The target was ribosome-binding factor A from Bacteroidota, a protein that assists maturation of the small ribosomal subunit. Its binding site consisted mainly of a helix near the C-terminus, the flanking loops and the adjacent β-strands.

Target sequence: MESKRQQKVARQLQKDLSEIFQRELPHAFNGAFITVTNVRVSPDLGIARVYLSFLAAKNKQLLLEAVEEKGRSIRQLLGERVRHQLRIVPDLQFYIDDTAEYADKMDKLFAGLVIPPATDDDKE

Starting minibinder, 65 residues: MSRYERYQREFEELKQEIKDRMRRRYGGDIDDEDAYSNDYARRIRRYIKRKFDRIERRLERLAAQ

The predicted pose of the binder on its target:
Amino acid sequence: MESKRQQKVARQLQKDLSEIFQRELPHAFNGAFITVTNVRVSPDLGIARVYLSFLAAKNKQLLLEAVEEKGRSIRQLLGERVRHQLRIVPDLQFYIDDTAEYADKMDKLFAGLVIPPATDDDKE
Amino acid sequence: MSRYERYQREFEELKQEIKDRMRRRYGGDIDDEDAYSNDYARRIRRYIKRKFDRIERRLERLAAQ
Repeated sequence: MESKRQQKVARQLQKDLSEIFQRELPHAFNGAFITVTNVRVSPDLGIARVYLSFLAAKNKQLLLEAVEEKGRSIRQLLGERVRHQLRIVPDLQFYIDDTAEYADKMDKLFAGLVIPPATDDDKE
Repeated sequence: MSRYERYQREFEELKQEIKDRMRRRYGGDIDDEDAYSNDYARRIRRYIKRKFDRIERRLERLAAQ
């Protein structure tokens, strides 16, 4: 369970990283829409695990690699935003967040295995 | 094993995989909305719960046939 300090730092980092992707790197990733879905920080606040959703992307792994190649620049931009709030700027580790896609895959599997009833069930 | 029981087993397995993803990525139990301080995580939780509920209702209808 994350401490309250970890949660507070994680929320701040999620906000700052979202702004960095939107405002300072808007064209770096071939028009892909990047959402920072969550940030998890280590107990010593030295590492931040950054979860990214890529919209309209055919090859999410290539986009992840592109983000990782810019990781030092992203960390420097983050440091400018947080240096008066944090003693250290965490190292960043980036991960693909495919949770919604996995849930959609489940929904599709059961649409093909269960004969659907009337459309009213789809509105519940 | 009946068709319903196979589908129910498959659903429970996939449901657990999604719950594990939610815990790893967002740190909370999908049944506890208050475990998520992140607006995106709350929205995705609701989205997933709606899919679970819809599939459960479909399986209940299959069982009643």

All structures and outcomes described here were computed from models of the interface, not measured. Each step was built on and compared with the best design so far, called the reference.

## Step 1: Asn38Tyr + Tyr40Asp

Binder Asn38, in the loop between its two helices, hydrogen-bonded to target Gln14, Asn38 and the Thr37 backbone, while binder Tyr40 in helix 2 rested on that threonine. With both swaps, predicted binding weakened sharply. No reliable pose emerged, and the two effects could not be separated.

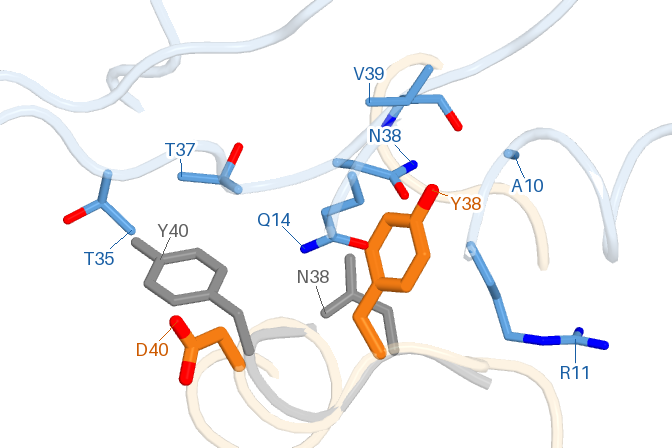
Asn38Tyr + Tyr40Asp overlaid on the reference pose, with old side chains gray, new ones orange and target residues, including Gln14, Thr37 and Asn38, blue. Dashes in these pictures mark polar contacts in a single prediction; the discussion ignores those that don't recur across predictions.

## Step 2: Asn38Phe

The same hydrogen-bonding loop asparagine was swapped alone for phenylalanine. The models suggested a less potent binder than the reference. The pose shifted, the ring only grazed target Arg40, and binder Glu17 lost its hydrogen bond to target Tyr102. The amide had probably helped hold the loop in place.

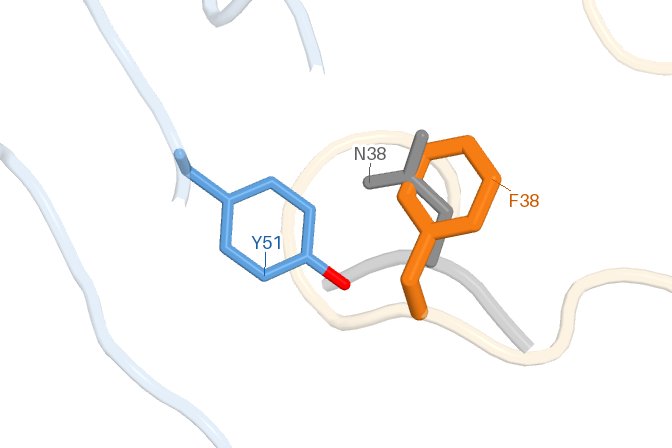
Asn38Phe near target Tyr51, with the old binder overlaid on the new pose.

## Step 3: Arg54Lys

Binder Arg54 in helix 2 formed a salt bridge with target Asp107. When lysine was modeled there, binding appeared essentially unaffected, and the swap was not kept. Lysine scarcely reached Asp107, suggesting a dispensable bridge, perhaps because binder Lys51 paired with the same aspartate.

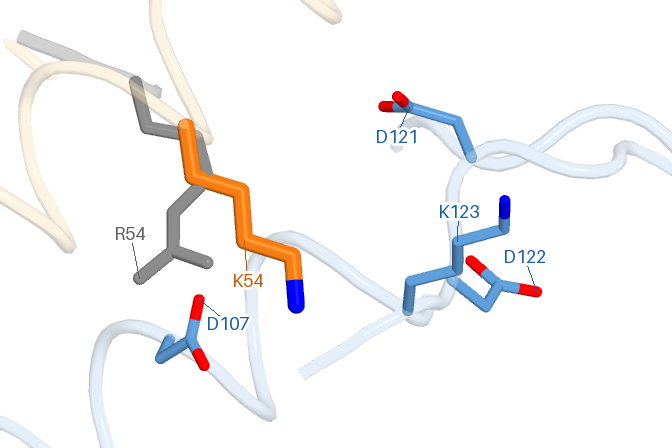
Arg54Lys with target Asp107, Asp121, Asp122 and Lys123.

## Step 4: Ile18Val + Ser37Tyr

Binder Ile18 in helix 1 lay against target Tyr102, Ala103 and Met106, and binder Ser37 in the loop brushed target Arg11. The prediction for the pair was greatly reduced binding. Without a dependable pose, this step could not distinguish lost helix packing from added loop bulk.

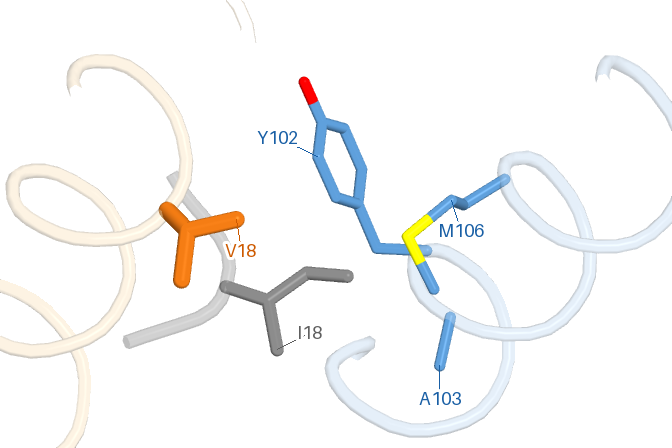
Ile18Val overlaid on the reference pose beside target Tyr102, Ala103 and Met106.

## Step 5: Arg23Lys

Binder Arg23 in helix 1, marginally in contact with target Arg40, became lysine. In short, better binding was predicted, and this variant became the reference. Lysine made no persistent target contact, and packing was lost at target Asp97 and Thr99, so the contacts did not explain the gain.

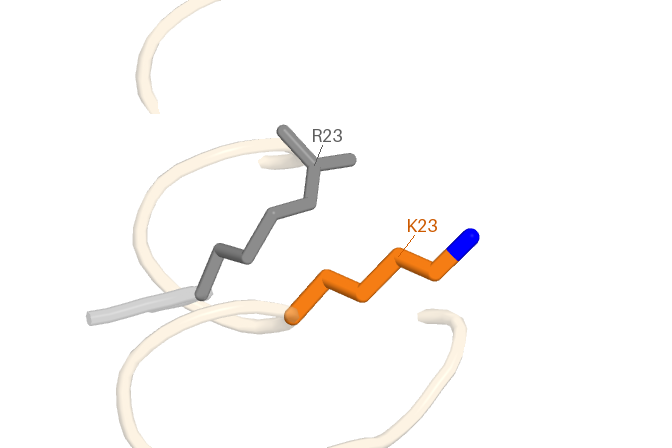
Arg23Lys, with no target residue close enough to be drawn.

## Step 6: Ile18Lys

Lysine replaced binder Ile18, which sat against target Tyr102, Ala103 and Met106. Against the reference, the swap lost on predicted binding. Lys18 kept contact with Tyr102 and added a backbone hydrogen bond there, but both it and binder Phe11 lost Met106. A charged group probably suited this nonpolar patch poorly.

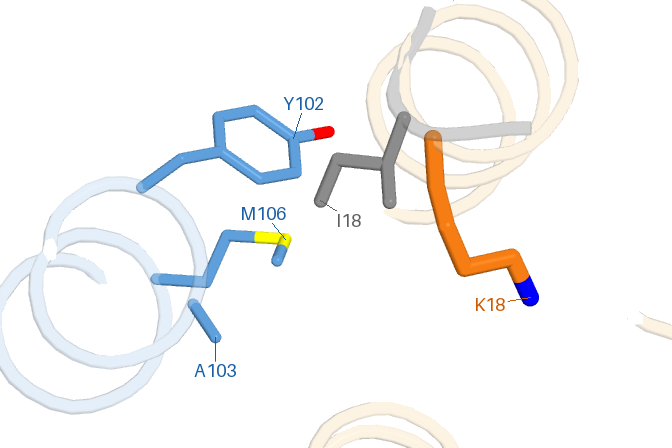
Ile18Lys with target Tyr102, Ala103 and Met106.

## Step 7: Ser37Tyr

Binder Ser37, lightly touching target Arg11, was now swapped alone. With tyrosine there, computed binding fell steeply. No reliable pose was found, possibly because the loop had no room for a ring. This swap could have been enough to explain step 4, leaving the effect of Ile18Val unknown.

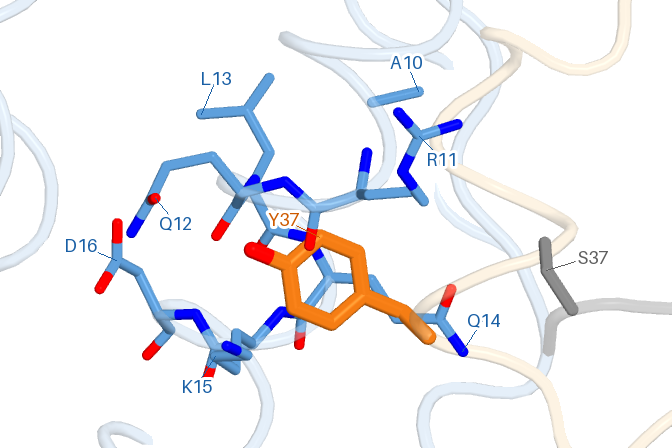
Ser37Tyr overlaid on the reference pose near target Arg11, Gln14 and Lys15.

## Step 8: Asn38Met

Methionine replaced binder Asn38, the hydrogen-bond partner of target Gln14, Thr37 and Asn38. The variant was predicted to be far less potent than the reference and could not be placed with confidence. Since a flexible nonpolar chain also fared badly, this position probably needed a compact polar group.

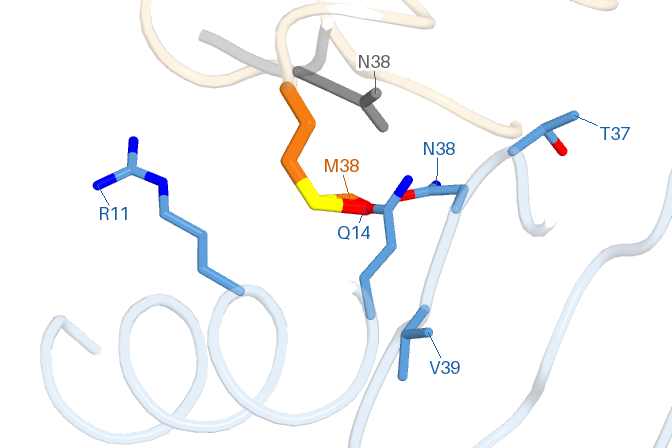
Asn38Met with target Gln14, Thr37 and Asn38.

## Step 9: Arg21Tyr

Binder Arg21 in helix 1 formed a salt bridge with target Asp98 and leaned on target Tyr102. Modeled as tyrosine, it appeared to impair binding severely. The pose was uncertain, but losing the positive charge opposite Asp98 was a plausible cause.

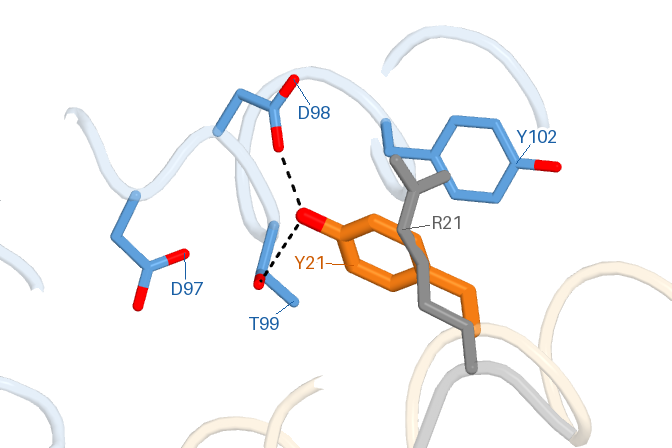
Arg21Tyr with target Asp97, Asp98, Thr99 and Tyr102.

## Step 10: Leu14Phe

Phenylalanine replaced binder Leu14, a helix 1 residue resting on target Met106. The prediction was much weaker binding, with no trustworthy pose. Both residues are hydrophobic, so the larger, rigid ring may simply not have fitted.

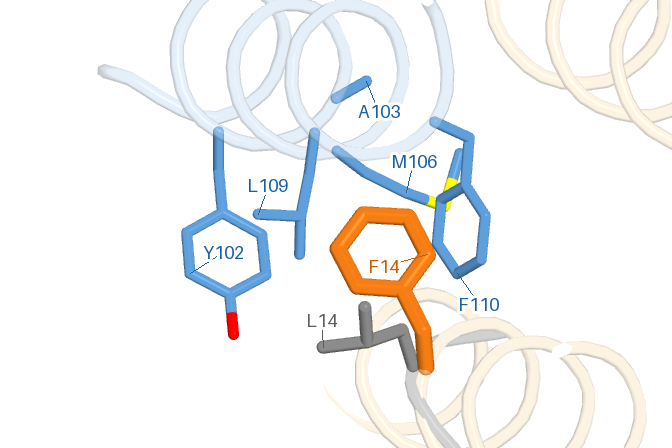
Leu14Phe overlaid on the reference pose near target Met106, Leu109 and Phe110.

## Step 11: Arg25Trp

Binder Arg25 in helix 1 made salt bridges with target Asp97 and Asp98 and a backbone hydrogen bond to target Asn38. For tryptophan, the computed result was far worse binding. No clear pose emerged, and the bulky indole was probably a poor match for this polar site.

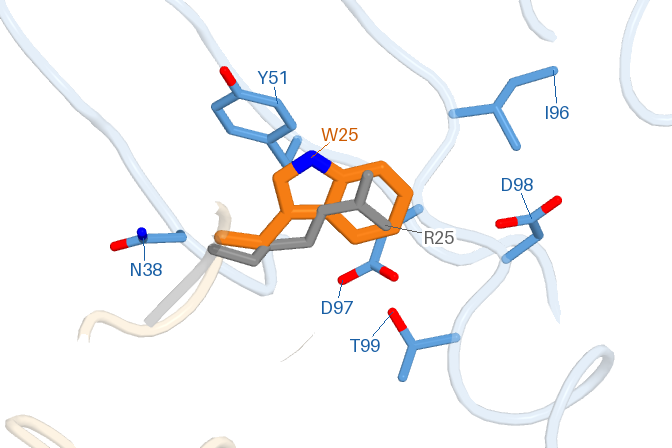
Arg25Trp with target Asn38, Tyr51, Asp97 and Asp98.

## Step 12: Arg25Asn

The same binder arginine, paired with target Asp97 and Asp98, became asparagine. It beat the reference on predicted binding and was carried forward. Asn25 kept the backbone bond to target Asn38, packed against target Tyr51 and Asp97, and hydrogen-bonded to Asp97 and Thr99. Nearby, binder Arg21 gained packing against target Asp98 and Thr99, although binder Lys51 lost its salt bridge to target Asp104. A short amide apparently fitted here better than a long charged chain, despite the acidic surroundings.

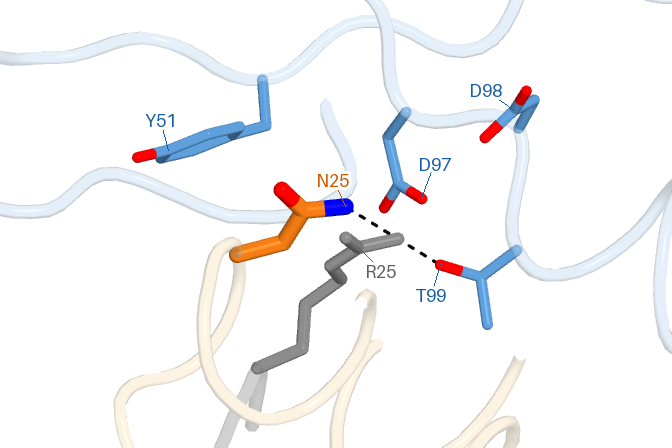
Arg25Asn with target Tyr51, Asp97, Asp98 and Thr99.

## Step 13: Arg21Leu + Asn25Arg

Binder Arg21 engaged target Asp98, Thr99 and Tyr102, while binder Asn25 hydrogen-bonded to target Asp97 and Thr99. With both swapped, predicted binding dropped sharply and the pose was unresolved. The pair removed the charge at position 21 and undid the previous swap, and both may have contributed.

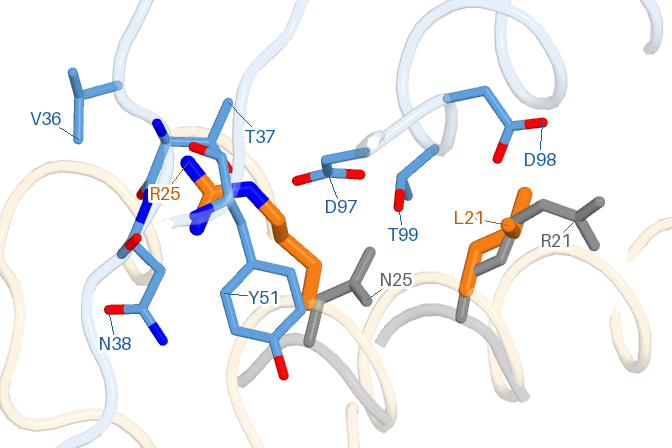
Arg21Leu + Asn25Arg overlaid on the reference pose near target Tyr51, Asp97, Asp98 and Thr99.

## Step 14: Arg21Asn + Ser37Tyr

These swaps replaced binder Arg21, bridged to target Asp98, and binder Ser37, now packed against target Arg11. The models indicated a much less potent binder, with no reliable placement. Ser37Tyr had already been damaging alone, so the share due to Arg21Asn was unknown.

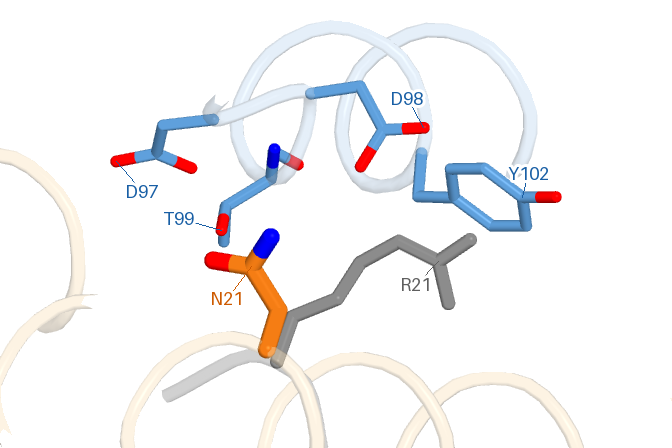
Arg21Asn overlaid on the reference pose near target Asp98, Thr99 and Tyr102.

## Step 15: Lys23Arg + Arg58Leu

Binder Lys23 only skimmed target Arg40, and binder Arg58 in helix 2 hydrogen-bonded to the backbone of target Leu113. Modeled together, the swaps appeared to enhance binding, and both entered the reference. The restored Arg23 remained peripheral, whereas Leu58 settled against target Ile115, and binder Tyr47 gained contact with target Ala103. Nonpolar packing by leucine was a plausible explanation, although that swap was not tested alone.

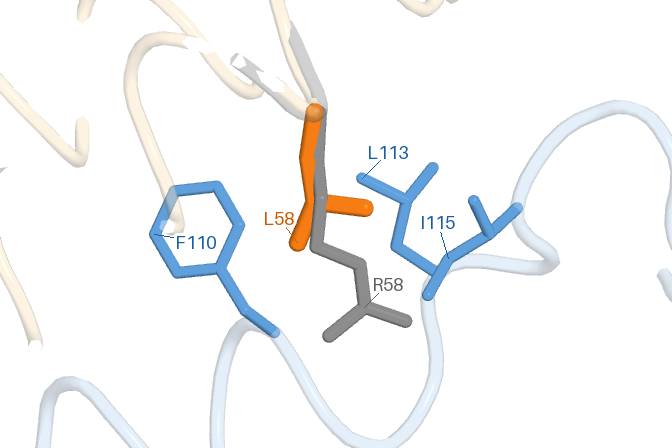
Arg58Leu with target Phe110, Leu113 and Ile115.

## Step 16: Asn25Arg + Tyr47Glu

Binder Asn25 contacted target Asn38, Tyr51 and Asp97, and binder Tyr47 in helix 2 lay on target Ala103. The prediction was a large loss of binding. Arg25 formed a salt bridge with Asp97, but Glu47 had no stable contact, and binder Tyr26 lost its hydrogen bond to target Thr37. Giving up the amide and placing a carboxylate near an acidic target helix may both have mattered.

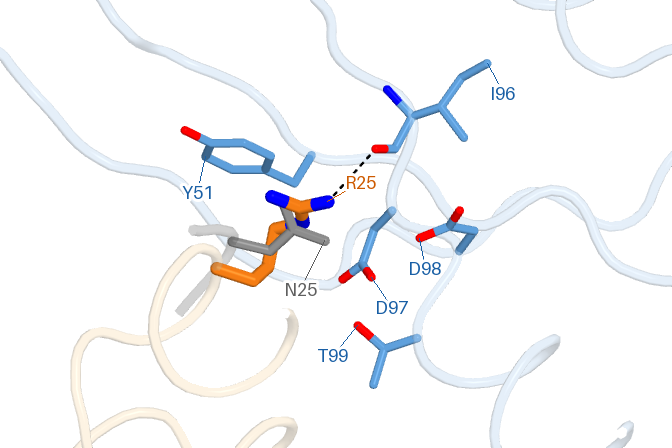
Asn25Arg with target Tyr51, Asp97, Asp98 and Thr99.

## Step 17: Arg24Tyr

Binder Arg24 in helix 1 made backbone hydrogen bonds with target Arg40 and Tyr51. For tyrosine, worse binding was expected. Of those bonds, only the one to Arg40 survived, and binder Tyr26, Ser37 and Asn38 also lost contacts, suggesting a disturbance that spread into the loop.

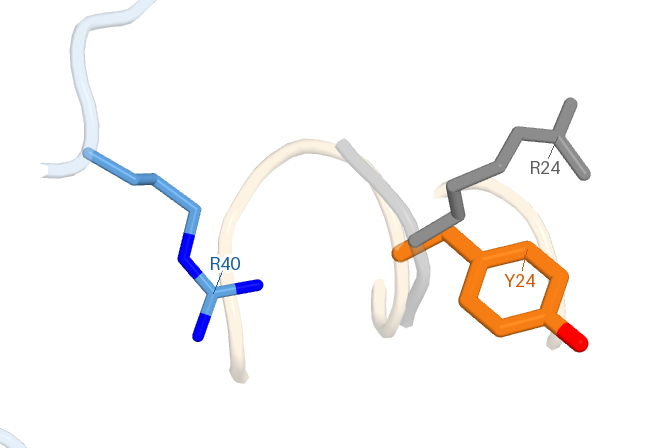
Arg24Tyr with target Arg40.

## Final design

The best design came from step 15 and differed from the start by Arg25Asn + Arg58Leu. Its predicted binding was far better than that of the start, and its interface was modeled with confidence.

Final sequence: MSRYERYQREFEELKQEIKDRMRRNYGGDIDDEDAYSNDYARRIRRYIKRKFDRIERLLERLAAQ

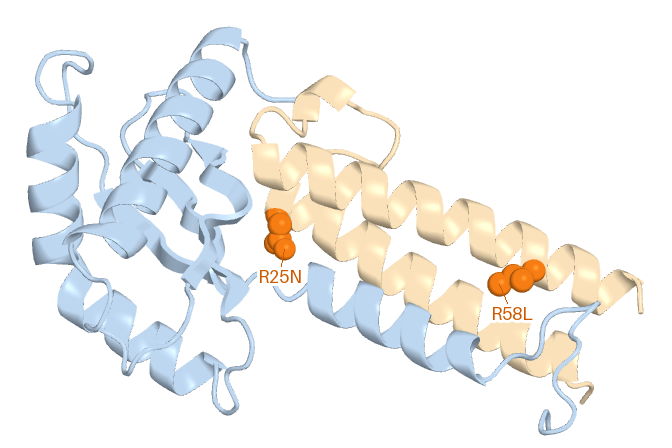
The final complex, with the target pale blue, the binder pale orange and the Arg25Asn + Arg58Leu side chains as orange spheres.

## What the target wants from a binder

The predictions favored a nonpolar binder face along target Tyr102, Met106 and Phe110, supplied by binder Tyr7, Phe11, Leu14, Ile18, Phe52 and Ile55 and extended by Leu58 toward target Ile115. Within that face, aliphatic residues were preferred to a ring at position 14 or a charge at position 18.

At target Asp97 and Asp98, the models favored arginine at binder position 21 and a short amide at position 25, so charge matching alone was an incomplete guide. Toward the target strands and Arg11, they favored keeping binder Arg24, a small Ser37 and a hydrogen-bonding Asn38. They argued against the aromatic swaps at binder positions 21, 24, 25 and 37, and against larger nonpolar side chains at position 38.